Student: The target is a Lactococcin 972 family bacteriocin: MGLSLVAVCIPTSANAEEVGGWSENEGNYLNPNVVLPRATVKHTGKRETKNISGTTNSRAHGWTTWQGVRHYTTAQMERYYTGKVVTTSGRKYGTSGTEAISPWFKPAYGEDTAAARTYYGR

The starting antibody Fv, numbered sequentially along each chain, is: VH: QVQLQQSGTELKKPGASVKISCKATGYTDTNYNIEWIKQRPGHGLEWIGEIQPRNGNTNYNENFKGKATFTANTSSNTVYMQLSSLTSEDSAVYYCARFSDEENGAYWGQGTLVTVSA VL: DIVMTQSQKFMSTSVGDRVSVTCKASQNVLNSVAWYQEKPGQSPKTLIYSASKRASGVPDRFTGSASGTDFTLTITNVQSEDLAEYFCQQQLIAPLTFGGGTKLEIK

Here is the predicted structure of the unmutated complex.
């Protein structure tokens, strides 16, 4: 096959799976030392809320478009400070658009809420 | 456990079409891609493309554009592949599959034999 | 398209032996390579993903390794049930192409 993949100029370091993410505080970001040829990937993350049985529940929702490259999106709710995952979508793989939605997180009475975060990678 | 159950053997004439089903059982999450693969002697395994049932996103191998069309019915956890304008080159076993990742095991359907003959 | 080449179409071995099935990618695939086992009369089964990570339930005598664009599936202490055809696949750039396969015979 005589085709060349000129759109992939500089690969990241070996086995560097996560490329970037989104958080409420940072917005969209790329992990350190990640280099991508042109802006070929788009990522959107969002916190969603819903009143369920009188309690405000929260979830993370993420979308990634990286056409032709098999990649994942992850959406999850994480404790502030510790980063402990309380709900997660897991990695949602595909070669076109991917979408991840965490389970709703319902804080117990007096429990601190959690941060919504999304991640993407290859 | 997740299982992918495909529809049965198909015998077709050239010029006809065929629609193969792939039903996922044991798990109701439709937010995973289903891959379609063709296996023909002498050609090994060919990736036809994939469909994400939740949002309908598809990606087709260029060699199968115009030949294969994917659809999904999320209420029944079933995806479909239609092959159009059948020729003898389309005679093969067709698999649906979900590929492995860190968090999820791989699953392959049992295969669907399609035979195209005059 | 990325070409995955398995240069050995057939290999023969004996129970208890060590055998290596090789696969070469036509360009860097960032170790996004899977290995599959297809036994006669059965659908393919995933052995390895991400070049070296064993799928759930796969015996530890199956290992995957990588050096640049060269990928190897190694089977130690070969068993009679390892009679199968083995395929590699790159999973980085669509179309997600497969190698041509290597048929392993057990004496």

Tutor: All structures and binding outcomes here are computed predictions, not laboratory measurements.

Student: What comes of heavy-chain Asn31→Ser / light-chain Leu92→Tyr?

Tutor: Asn31, in CDR-H1, rests against the target's Lys92 and hydrogen-bonds to its Glu99 backbone. Leu92, in CDR-L3, pairs backbone to backbone with target Arg70. The calculation favors the pair, which becomes the baseline. Ser31 keeps only the packing, Tyr92 keeps the backbone bond, and heavy-chain Arg54 gains contact with target Ile101. Neither mutation can be credited alone.

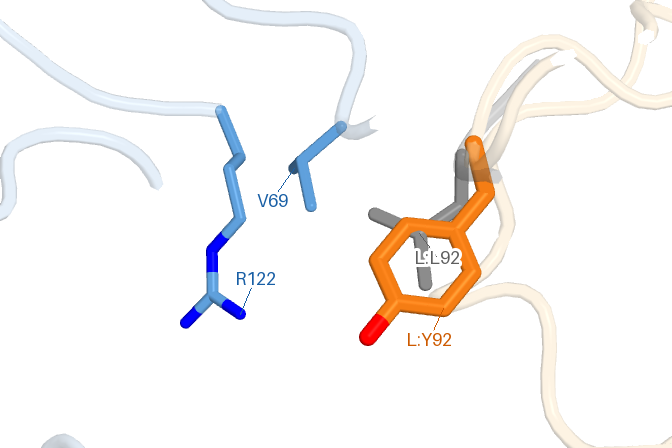
Light-chain Leu92→Tyr beside target Val69 and Arg122, with the old side chain gray, the new one orange and target residues blue. In every panel, a dashed line is a polar contact in that particular model; the text follows the consensus of the predictions, so the two can differ.

Student: And heavy-chain Asp29→Glu / light-chain Ser50→Gly?

Tutor: Asp29 forms a salt bridge with target Lys92, while Ser50, in CDR-L2, has no lasting contact. This round is predicted to weaken binding. Glu29 keeps the bridge and Gly50 stays clear, so the contacts leave the loss unexplained.

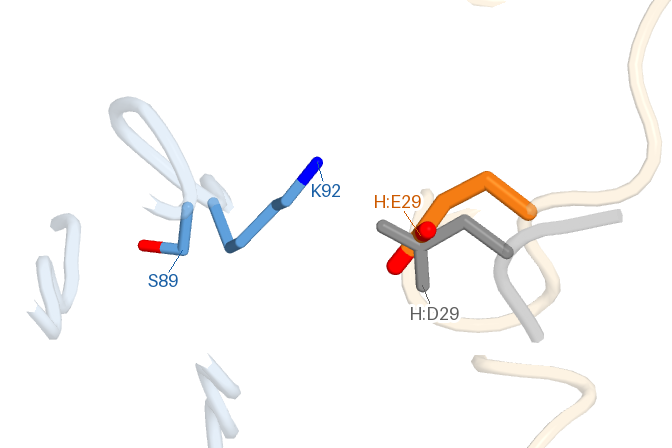
Heavy-chain Asp29→Glu with target Ser89 and Lys92.

Student: What about heavy-chain Asp29→Arg / light-chain Leu30→Phe?

Tutor: Asp29 holds that bridge, and Leu30, in CDR-L1, leans on target Arg122. The pair is predicted to destabilize the complex severely. The antibody shifts, with Arg29 grazing target Pro103 and Phe30 meeting target Ala14. Replacing Lys92's acidic partner with a positive charge probably contributes.

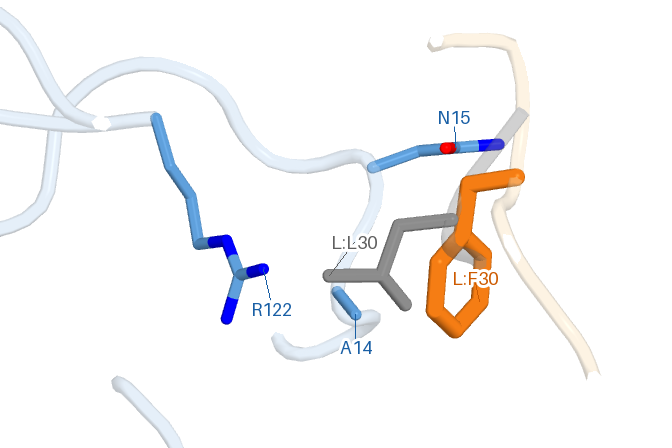
Light-chain Leu30→Phe with target Ala14, Asn15 and Arg122.

Student: How does light-chain Gln91→Trp fare?

Tutor: This CDR-L3 glutamine packs against target Arg70 and hydrogen-bonds to it. The calculation strongly disfavors tryptophan. The ring still packs, but the bond disappears, as does light-chain Leu30's contact with target Arg122. Arg70 seems to prefer an oxygen acceptor to bulk.

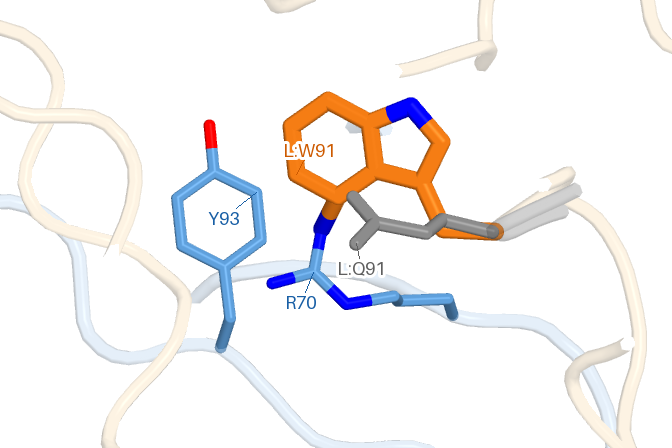
Light-chain Gln91→Trp with target Arg70 and Tyr93.

Student: And heavy-chain Asp29→Glu / Ser100→Phe?

Tutor: Asp29 pairs with target Lys92, and Ser100, in CDR-H3, only brushes target Arg70. Binding is predicted to weaken sharply. Glu29 retains the bridge and Phe100 lies against target Tyr93, though heavy-chain Ser31 loses its packing on Lys92. The ring might crowd the loop, but the contacts give no clear cause.

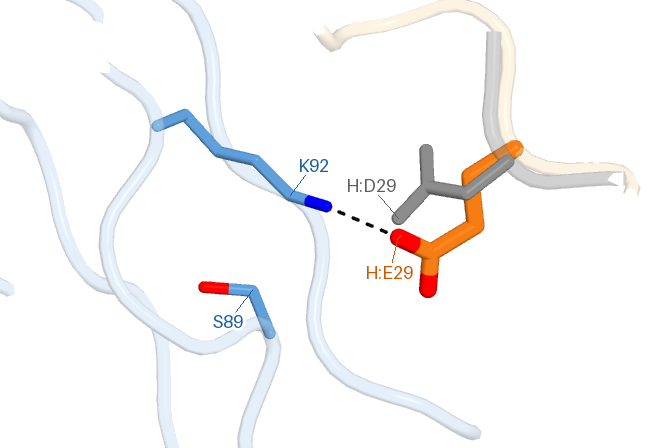
Heavy-chain Asp29→Glu with target Ser89 and Lys92.

Student: What happens with heavy-chain Phe99→Tyr / light-chain Gln91→Glu?

Tutor: Phe99, in CDR-H3, skims target Arg70, the residue Gln91 bonds to. This round is predicted to stabilize the complex and becomes the baseline. Glu91 makes a salt bridge with Arg70, and Tyr99 settles against target Tyr93. Heavy-chain Asn33 and Asp101 gain hydrogen bonds to the backbone of target Tyr93 and Arg91, respectively. Charge pairing and aromatic packing may both help.

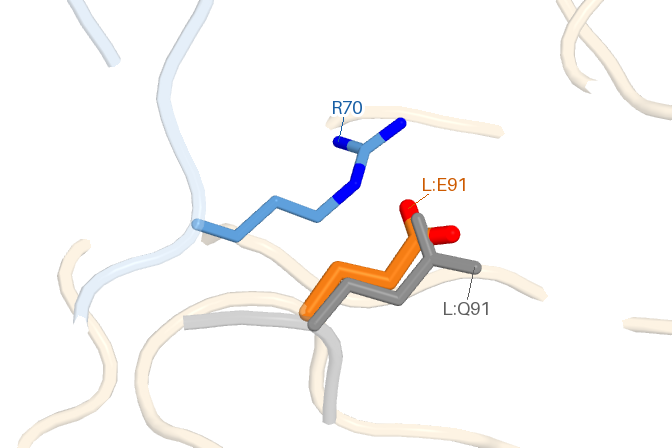
Light-chain Gln91→Glu with target Arg70.

Student: How about heavy-chain Tyr32→Trp / Tyr99→Phe?

Tutor: Tyr32, in CDR-H1, lies against target Lys92, and Tyr99 against target Tyr93. The calculation disfavors the pair. Trp32 keeps its packing, but Phe99 leaves Tyr93, and heavy-chain Ser31 and Asp101 lose their hydrogen bonds to the target. Either mutation could be responsible.

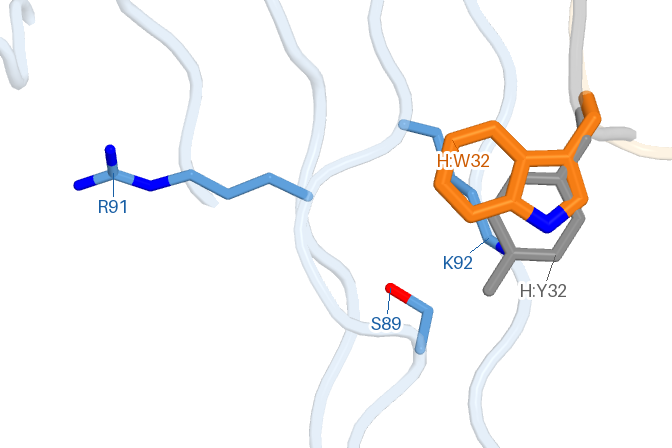
Heavy-chain Tyr32→Trp with target Ser89, Arg91 and Lys92.

Student: And heavy-chain Tyr99→Phe / light-chain Leu30→Glu?

Tutor: They start against target Tyr93 and Arg122, respectively. The complex is predicted to be destabilized. The binding geometry shifts, Phe99 again gives up Tyr93, and Glu30 finds no stable partner. An acid placed near an arginine does not guarantee a salt bridge.

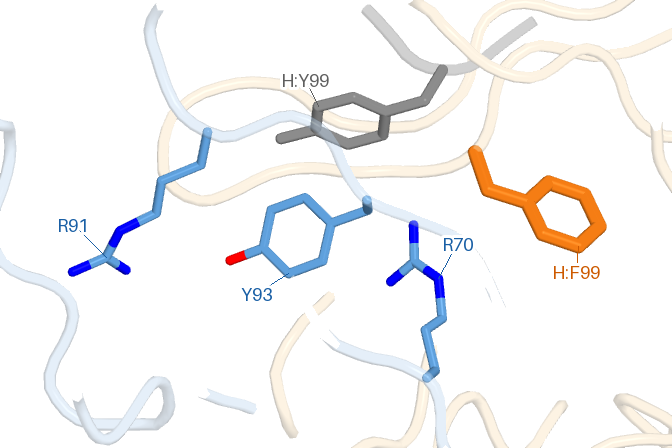
Heavy-chain Tyr99→Phe with target Arg70, Arg91 and Tyr93.

Student: What does light-chain Leu96→Arg do?

Tutor: Leu96, in CDR-L3, nestles against target Arg70 and Thr95. Arginine is heavily disfavored, and the prediction yields no reliable placement of the antibody. A long, positive side chain beside Arg70 plausibly brings both repulsion and crowding.

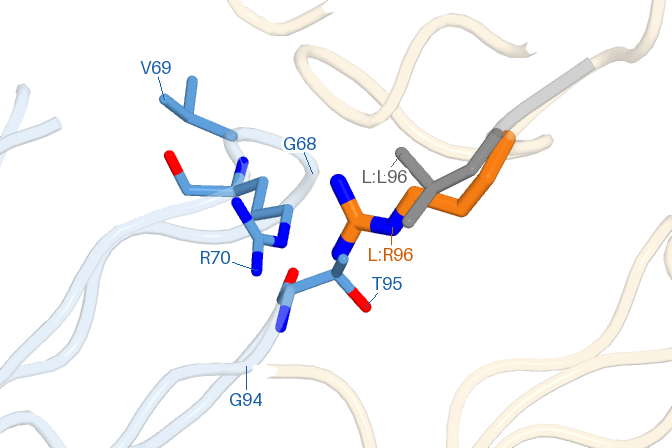
Light-chain Leu96→Arg laid onto the baseline's pose, with target Gly68, Val69, Arg70, Gly94 and Thr95.

Student: And heavy-chain Asp29→Phe / Asp101→Ser?

Tutor: Asp29 bridges to target Lys92, and Asp101, in CDR-H3, bonds to the target's Arg91 backbone. Predicted binding weakens greatly. Phe29 makes no lasting contact, and Ser101 merely grazes Arg91. Removing acids from beside this basic stretch is a likely cause, though their shares cannot be separated.

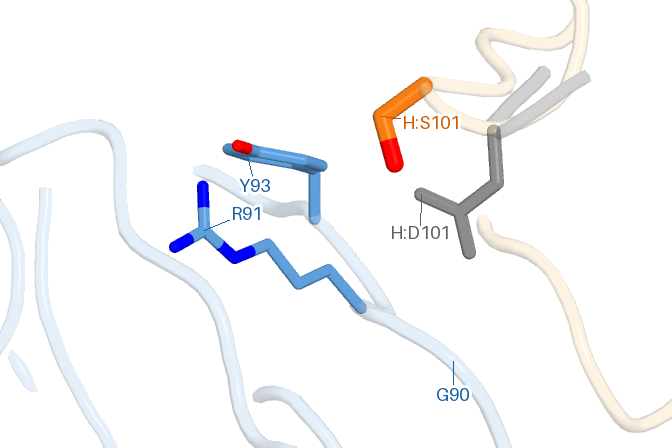
Heavy-chain Asp101→Ser with target Gly90, Arg91 and Tyr93.

Student: What about heavy-chain Thr58→Ser / Tyr99→Phe?

Tutor: Thr58, in CDR-H2, just reaches target Ser96, while Tyr99 rests on target Tyr93. The calculation disfavors this round. Ser58 loses touch, Phe99 leaves Tyr93, and heavy-chain Asp101 loses its backbone partner. Those last losses recur whenever Phe99 returns, suggesting that the hydroxyl helps seat CDR-H3, although the reversal never appears alone.

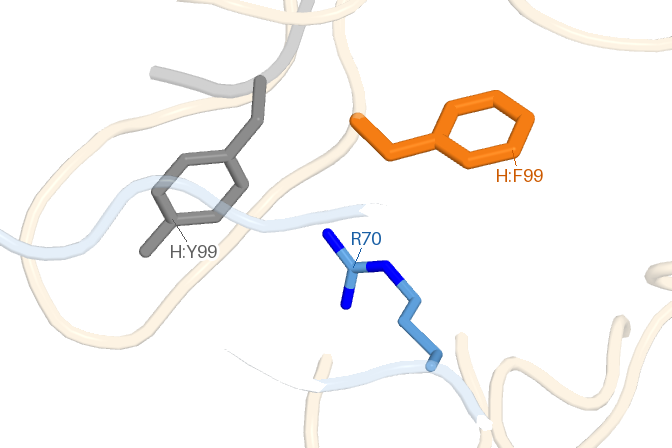
Heavy-chain Tyr99→Phe with target Arg70, the old binder laid onto the new pose.

Student: How does light-chain Ser32→Glu do?

Tutor: Ser32, in CDR-L1, has no consistent contact with the target. Predicted binding is essentially unchanged, so the baseline stays. Glu32 only brushes target Asn15 and Arg122, probably too loosely for its charge to help.

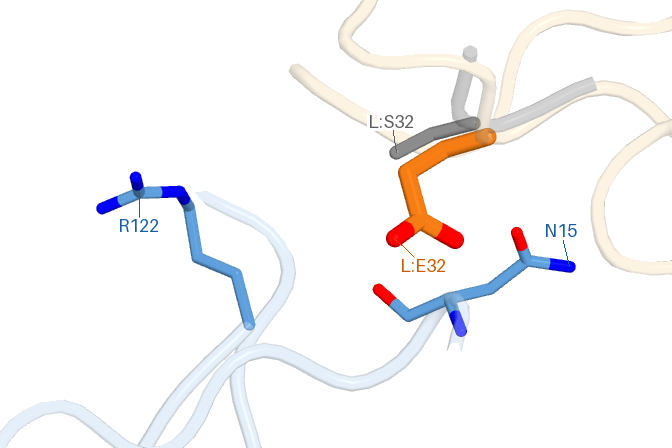
Light-chain Ser32→Glu with target Asn15 and Arg122.

Student: And heavy-chain Asn59→Lys?

Tutor: Asn59, in CDR-H2, hydrogen-bonds to the side chain and backbone of target Thr95 and packs against target Ser96. The calculation is indifferent, and Asn59 stays. Lys59 makes only glancing contact with those residues, so the bonds appear dispensable, perhaps because water can replace them.

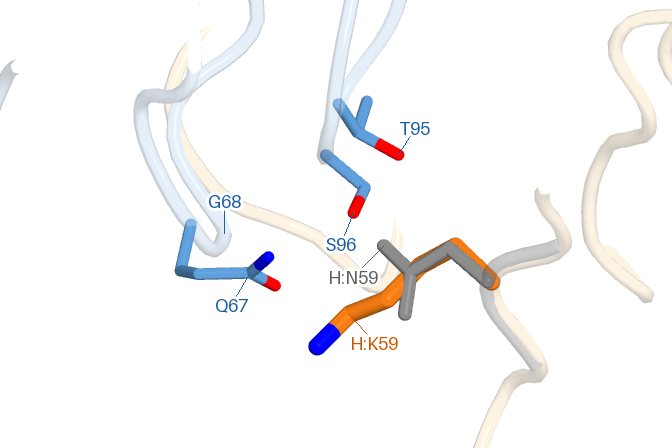
Heavy-chain Asn59→Lys with target Gln67, Gly68, Thr95 and Ser96.

Student: What if the round is heavy-chain Asn59→Lys / Asp101→Tyr?

Tutor: Asn59 bonds to target Thr95, and Asp101 to the target's Arg91 backbone. This is predicted to destabilize the complex substantially. The antibody moves, neither new residue holds a contact, and heavy-chain Tyr99 leaves target Tyr93. Since Lys59 alone is neutral, Tyr101 is the likely cause, putting a bulky ring where a small acid fitted.

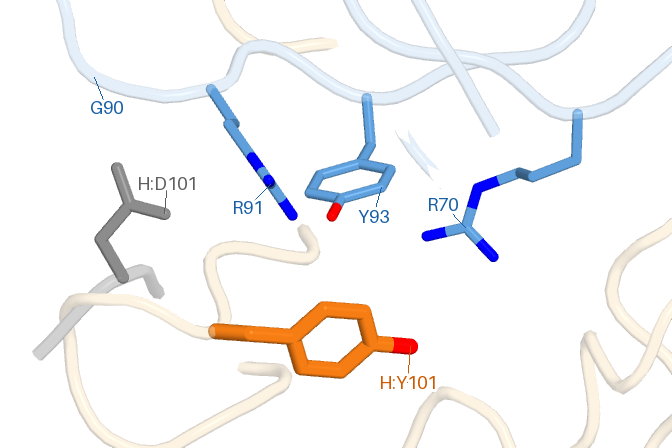
Heavy-chain Asp101→Tyr with target Arg70, Gly90, Arg91 and Tyr93.

Student: And heavy-chain Gln52→Leu?

Tutor: Gln52, in CDR-H2, makes faint contact with target Glu99. Leucine is predicted to strengthen binding and joins the baseline. It packs against target Thr98, while heavy-chain Asn33 and Glu50 gain bonds to the backbone of target Gly97 and Ser96, respectively. A nonpolar side chain probably fits this strand better than an amide with no partner.

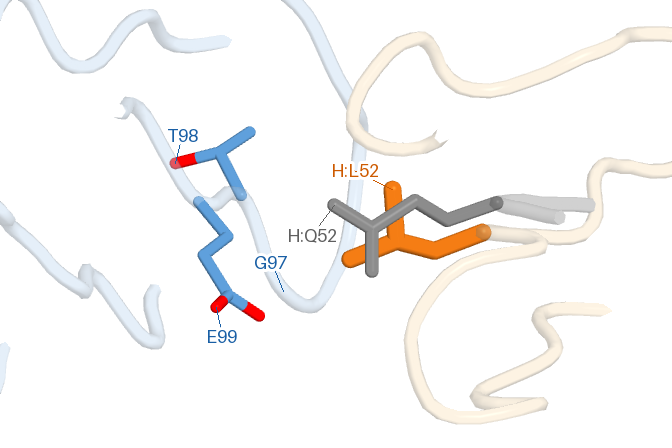
Heavy-chain Gln52→Leu with target Gly97, Thr98 and Glu99.

Student: Which design is best overall?

Tutor: That one, which the calculation favors far above the start, with a confidently modelled interface. It carries heavy-chain Asn31→Ser / Gln52→Leu / Phe99→Tyr and light-chain Gln91→Glu / Leu92→Tyr: VH: QVQLQQSGTELKKPGASVKISCKATGYTDTSYNIEWIKQRPGHGLEWIGEILPRNGNTNYNENFKGKATFTANTSSNTVYMQLSSLTSEDSAVYYCARYSDEENGAYWGQGTLVTVSA VL: DIVMTQSQKFMSTSVGDRVSVTCKASQNVLNSVAWYQEKPGQSPKTLIYSASKRASGVPDRFTGSASGTDFTLTITNVQSEDLAEYFCQQEYIAPLTFGGGTKLEIK

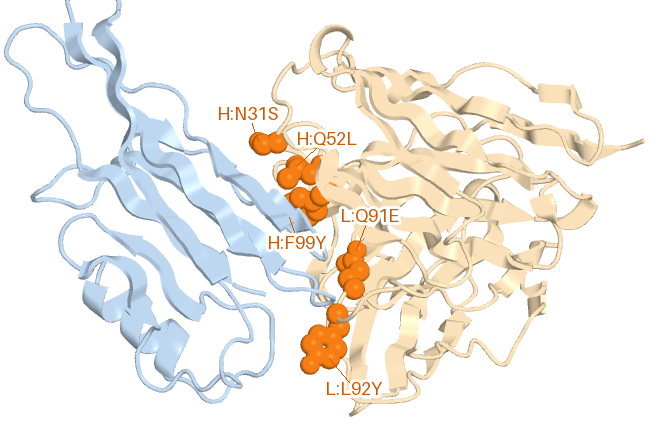
The whole final complex, with the target pale blue, the binder pale orange and side chains that differ from the start as orange spheres.

Student: So what does this target want from a binder?

Tutor: The predictions favor acids facing its basic residues: light-chain Glu91 at Arg70 and heavy-chain Asp29 at Lys92. They also favor keeping heavy-chain Asp101, although its bond to target Arg91 is absent from the final model.

Along the target's stretch from Tyr93 to Glu99, they favor heavy-chain Tyr99 against Tyr93, heavy-chain Leu52 against Thr98 and light-chain Leu96 against Thr95. Polar heavy-chain Asn33 and Glu50 bond to that stretch's backbone, Arg54 pairs with its Glu99, and the CDR-L3 backbone holds target Gly68 and Arg70, though those roles are not tested directly.

Heavy-chain 59 and light-chain 32 tolerate the substitutions tried. The predictions argue against arginine at light-chain 96 and large rings at light-chain 91 or heavy-chain 101. Less certainly, because other mutations come along, they disfavor replacing heavy-chain Asp29 or Tyr99, or putting phenylalanine at heavy-chain 100.